Target, the cyanobacterial chromophore lyase CpcS/CpeS: MQIAEFVEQSLGRWRSQRSGHNLAFQHFEEVRSTIDISARSNDDAEVLKLCQLHDVEPDSIASPFHMEWEGESDWDEDESPRGNCLLVPIPNSHDPSRGLLLRSQGYAETIPSVGRYVFTEEGMFVLATEYDRAAAEERIWFATENLRFRVSTIKTSNGTGILTASFASEVRSLSG

Starting minibinder, 66 residues: DDIIEKLERFIAKSLDGEGKIVKILNRIILKELLEASDNETITLDGYIKIVKKALKIVLEEVKEEN

The site lies mostly on the target's β-strands. It combines nonpolar residues, including W141, L147, F149, V151, F167 and V171, with polar and charged ones, including R15, Q17, E30, E137 and R139. The binder meets it with three helices and a loop.

All structures and effects on binding described here are estimates from computational prediction, and none has been measured. Each design is compared with the reference, the best design so far, which is initially the starting sequence.

## Design 1: position 29

Introduce I29->L and what you get is a predicted decline in binding. In helix 2, I29 packs on the target's F167, and so does leucine. The contacts do not explain the loss, though the two isomers branch differently and may fit the ring differently. The reference keeps I29.

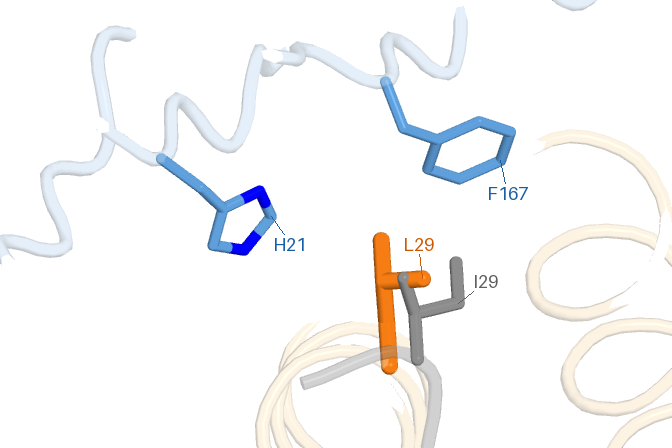
I29->L beside target H21 and F167, with the old side chain gray, the new one orange and target residues blue. Dashes in these pictures mark polar contacts in a single prediction; the discussion ignores those that don't recur across predictions.

## Design 2: position 51

In the event of V51->A, affinity for the target will probably decrease. From helix 3, valine reaches the target's W141, V151 and F167, whereas alanine makes no steady contact. The whole pose shifts, with helix 1 trading some contacts and the binder's G17 and G19 gaining backbone hydrogen bonds. Valine's bulk probably helps seat the binder on this nonpolar patch, and V51 stays.

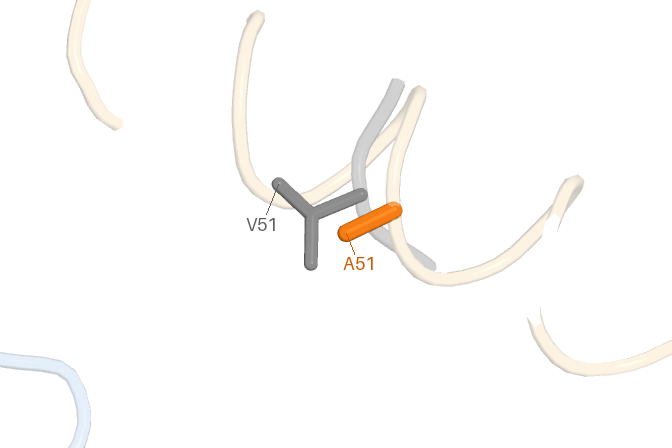
V51->A, with the old binder laid onto the new pose and no target residue near enough to draw.

## Design 3: positions 8 and 15

E8->L together with L15->Y is predicted to weaken binding greatly. In the reference, E8 hydrogen-bonds to target T144 and packs on N146 and L147, while L15 rests on target R15, Q17 and V171. With both helix 1 swaps, the binder can no longer be placed reliably. The lost hydrogen bond, the bulky ring or both could be responsible, and neither swap is kept.

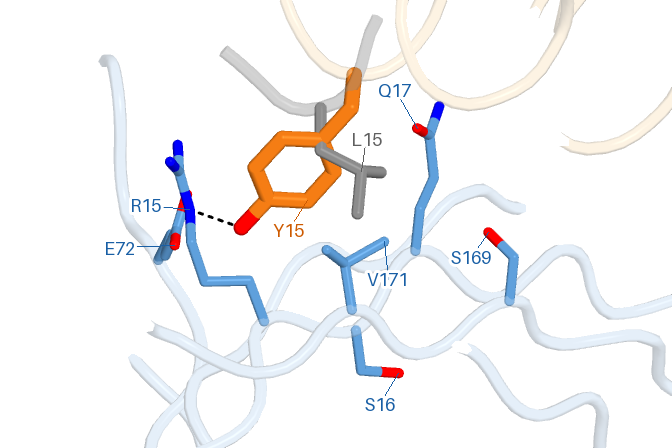
L15->Y among target R15, S16, Q17, E72, S169 and V171.

## Design 4: positions 4 and 15

Once I4->Y and L15->D are in the sequence, predicted affinity is lower. I4 packs on target A143 and T144, but tyrosine retains only A143. Aspartate gives up leucine's packing and merely grazes target R15. The binder's I11 also loses target F149, and D16 loses its salt bridge to target R15. Helix 1 appears less well seated, though the blame cannot be divided between the swaps. Both are dropped.

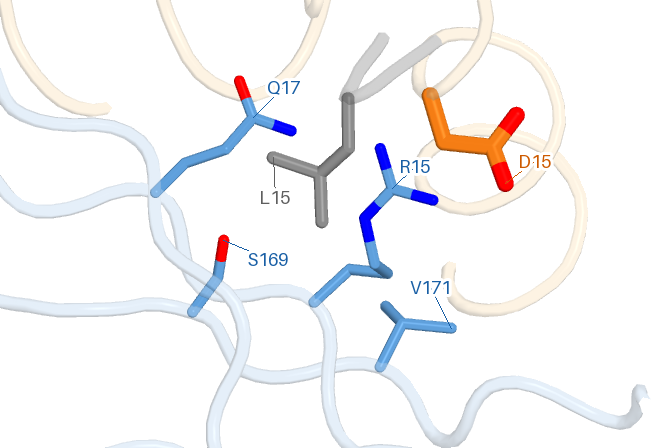
L15->D with target R15, Q17, S169 and V171.

## Design 5: position 34

Introduce L34->N and the prediction is essentially no shift in binding. Both leucine and asparagine only brush the target's H21. This helix 2 position is peripheral, which probably explains why a polar side chain is tolerated. The reference is unchanged.

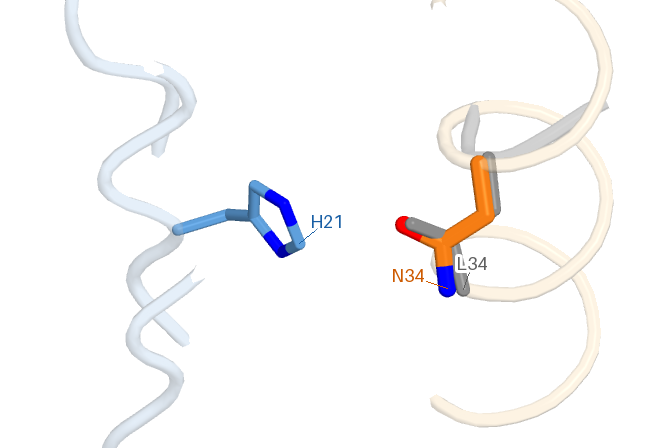
L34->N near target H21.

## Design 6: positions 15 and 26

In the event of L15->I and N26->E, affinity will probably increase. Isoleucine keeps the packing on target R15 and Q17 and exchanges V171 for S169. In helix 2, N26 packs on target S19 and hydrogen-bonds to E30; glutamate keeps S19 but hydrogen-bonds to Q17.

The new carboxylate lies close to target E30, normally an unfavorable pairing. However, the binder's K23 now forms a salt bridge with that residue, which may offset the repulsion. Neither swap can be credited alone, and both enter the new reference.

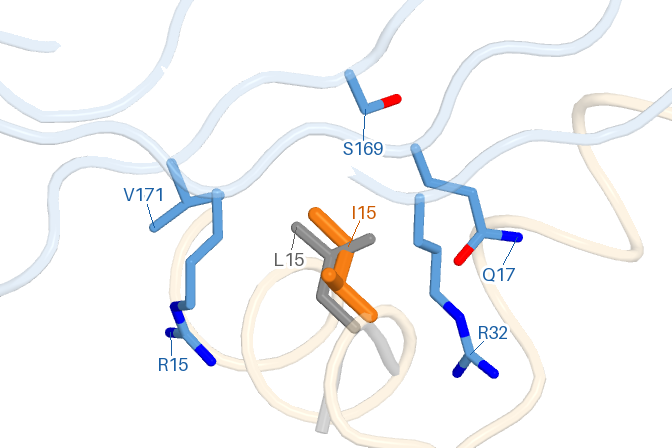
L15->I with target R15, Q17, R32, S169 and V171.

## Design 7: position 11

I11->E is expected to weaken binding severely. I11 of helix 1 sits against the target's L147, F149 and V171, and with glutamate no dependable pose emerges. Burying a carboxylate among nonpolar groups strips away its water without supplying a partner, a likely cause of the loss. I11 stays.

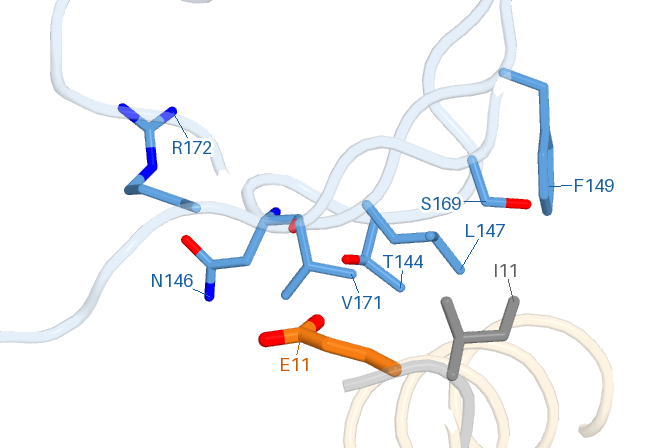
I11->E, laid onto the earlier design's pose, with target T144, N146, L147, F149, S169, V171 and R172.

## Design 8: position 44

Once L44->T is in the sequence, computed affinity is higher. In helix 3, leucine packs on target E137, R139 and T153, all polar or charged. Threonine keeps these contacts and adds a hydrogen bond to T153. A smaller side chain with a hydroxyl apparently suits these surroundings, even though the binder's Y47 loses its hydrogen bond to the backbone of target S166. This design becomes the reference.

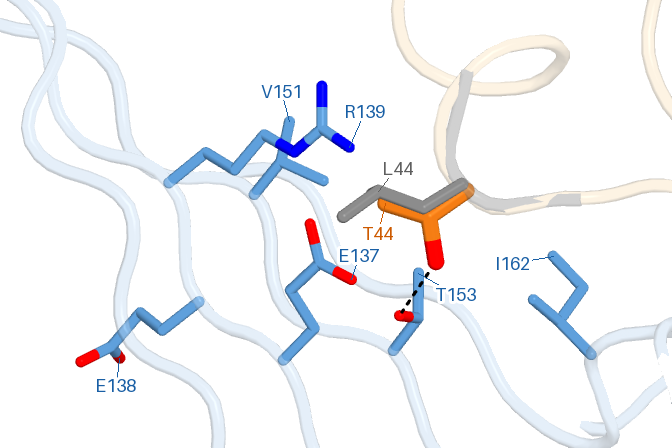
L44->T among target E137, E138, R139, V151, T153 and I162.

## Design 9: position 4

Introduce I4->L and what you get is little change in predicted binding. Isoleucine packs on target A143 and T144, while leucine makes only glancing contact with them. Close packing at this end of helix 1 seems to matter little. The reference retains I4.

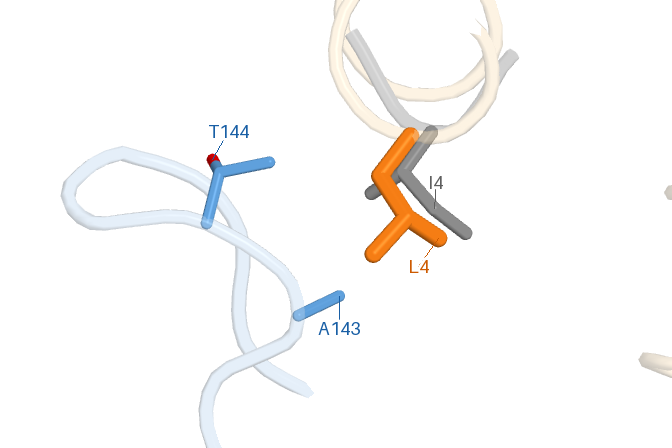
I4->L beside target A143 and T144.

## Design 10: positions 22 and 47

In the event of V22->M and Y47->W, affinity will probably decrease. In helix 2, methionine keeps valine's contact with target Q17 and adds S169. In helix 3, tryptophan retains target A165 and S166, exchanges V151 and I162 for H21, T153 and F167, and hydrogen-bonds to the S166 backbone.

Elsewhere, the binder's K23 loses its salt bridge to target E30, and V51 loses target W141. The larger side chains may gain their contacts at the expense of their neighbors, although either swap could be responsible. Neither is carried forward.

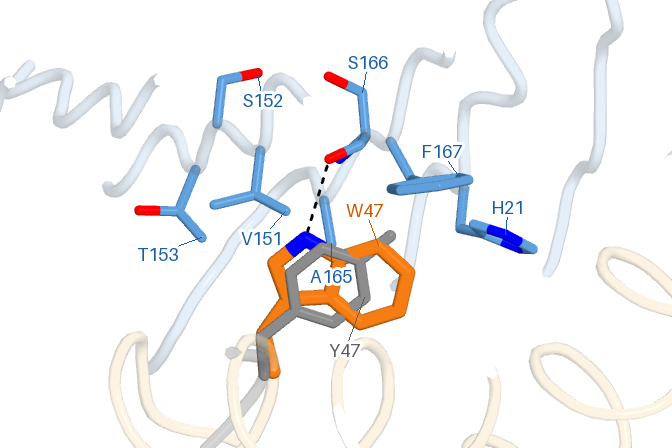
Y47->W with target H21, V151, S152, T153, A165, S166 and F167.

## Design 11: position 22

V22->E weakens predicted binding. Glutamate packs on target Q17 as valine does, but gains no hydrogen bond or salt bridge. Surrounding contacts rearrange: the binder's I15 moves from target Q17 to V171, A12 loses V171, and L30 loses target H21. Some contacts form elsewhere, but a longer, charged side chain may unsettle the fit here. V22 stays.

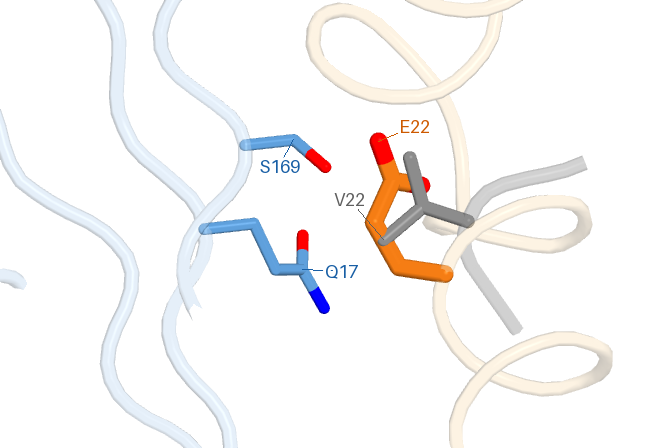
V22->E near target Q17 and S169.

## Design 12: position 47

Once Y47->F is in the sequence, modelled affinity is about the same. Phenylalanine keeps target V151, A165 and S166 and loses I162. The hydroxyl thus appears dispensable, consistent with Y47 having no hydrogen bond to the target in this reference. Tyrosine is retained.

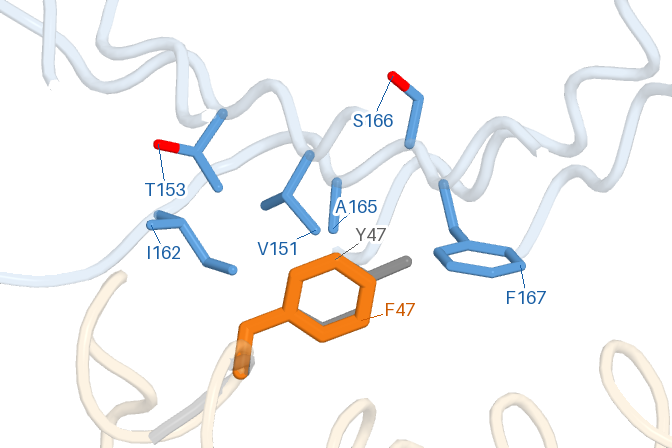
Y47->F with target V151, T153, I162, A165, S166 and F167.

## Design 13: position 16

Introduce D16->E and predicted binding hardly moves. Either acid forms a salt bridge from helix 1 to the target's R15, whose long, flexible side chain can presumably accommodate the extra methylene. D16 remains.

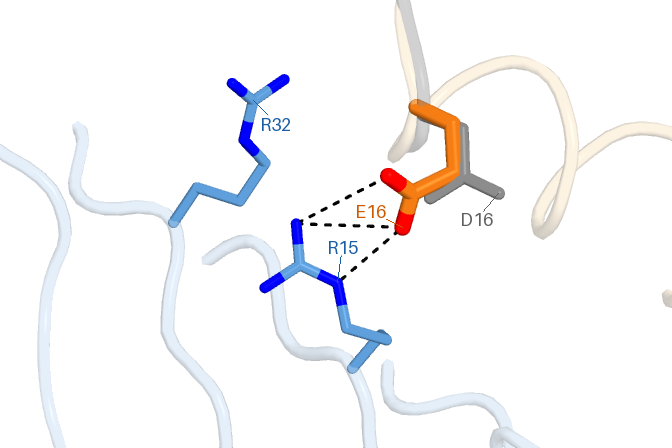
D16->E near target R15 and R32.

## Design 14: positions 15 and 42

In the event of I15->R and I42->Q, affinity will probably fall sharply. The new arginine leaves target Q17 and S169, hydrogen-bonds to the backbone of target S16 and S33, and forms a salt bridge with target E72. It also lies against the target's like-charged R15 and R32.

In the binder's loop, I42 packs on target I162 and shares a backbone-to-backbone hydrogen bond with it. Glutamine loses that bond and scarcely reaches the target loop, and the binder's Y47 loses I162 too. Charge repulsion, the loosened loop or both may outweigh the new polar contacts. Both swaps are discarded.

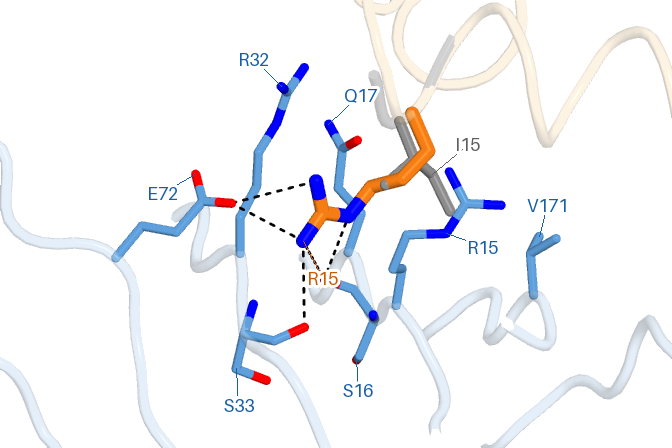
I15->R among target R15, S16, Q17, R32, S33, E72 and V171.

## Design 15: position 55

L55->I has no appreciable effect on predicted binding. Both isomers pack from helix 3 onto the target's F149, so this contact seems insensitive to branching. The reference keeps L55.

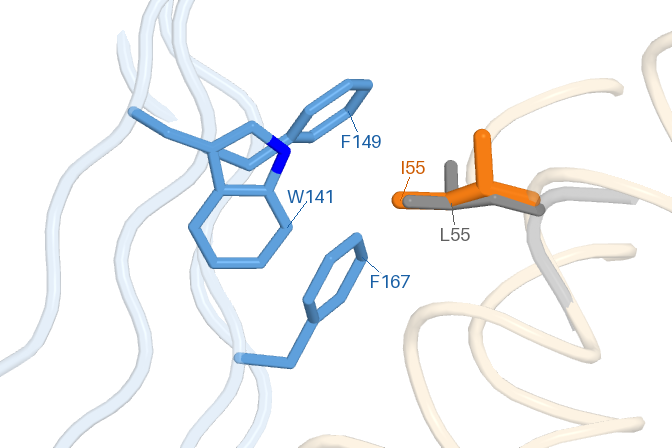
L55->I with target W141, F149 and F167.

## What the target favors

The best design is design 8, which carries L15->I, N26->E and L44->T. It has a confidently modelled interface and is predicted to bind far better than the starting sequence.

Final sequence: DDIIEKLERFIAKSIDGEGKIVKILERIILKELLEASDNETITTDGYIKIVKKALKIVLEEVKEEN

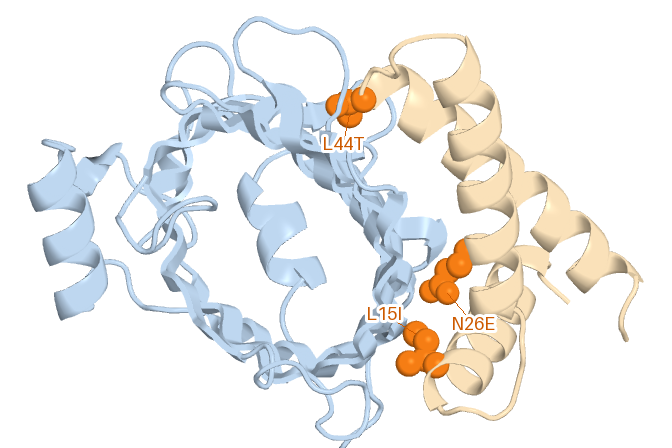
The final complex, with the target pale blue, the binder pale orange and the side chains that differ from the start as orange spheres.

The predictions favor a nonpolar core, with binder I11 against target L147, F149 and V171, V51 against target W141, V151 and F167, and I29 against target F167. Tyrosine or phenylalanine serves at binder position 47, and leucine or isoleucine at 55. Binder positions 4 and 34 tolerate leucine and asparagine, respectively.

Around this core, they favor threonine at 44, hydrogen-bonded to target T153, and the combination of I15 and E26, with K23 paired to target E30. Either acid at 16 can meet target R15. The best design also retains the hydrogen bonds from E8 to target T144 and from I42 to target I162, though neither position is tested alone.

The swaps to avoid, by these predictions, are glutamate at 11 or 22, alanine at 51 and leucine at 29. Tyrosine, aspartate or arginine at 15, and tryptophan at 47, are also suspect, but each appears only alongside another swap.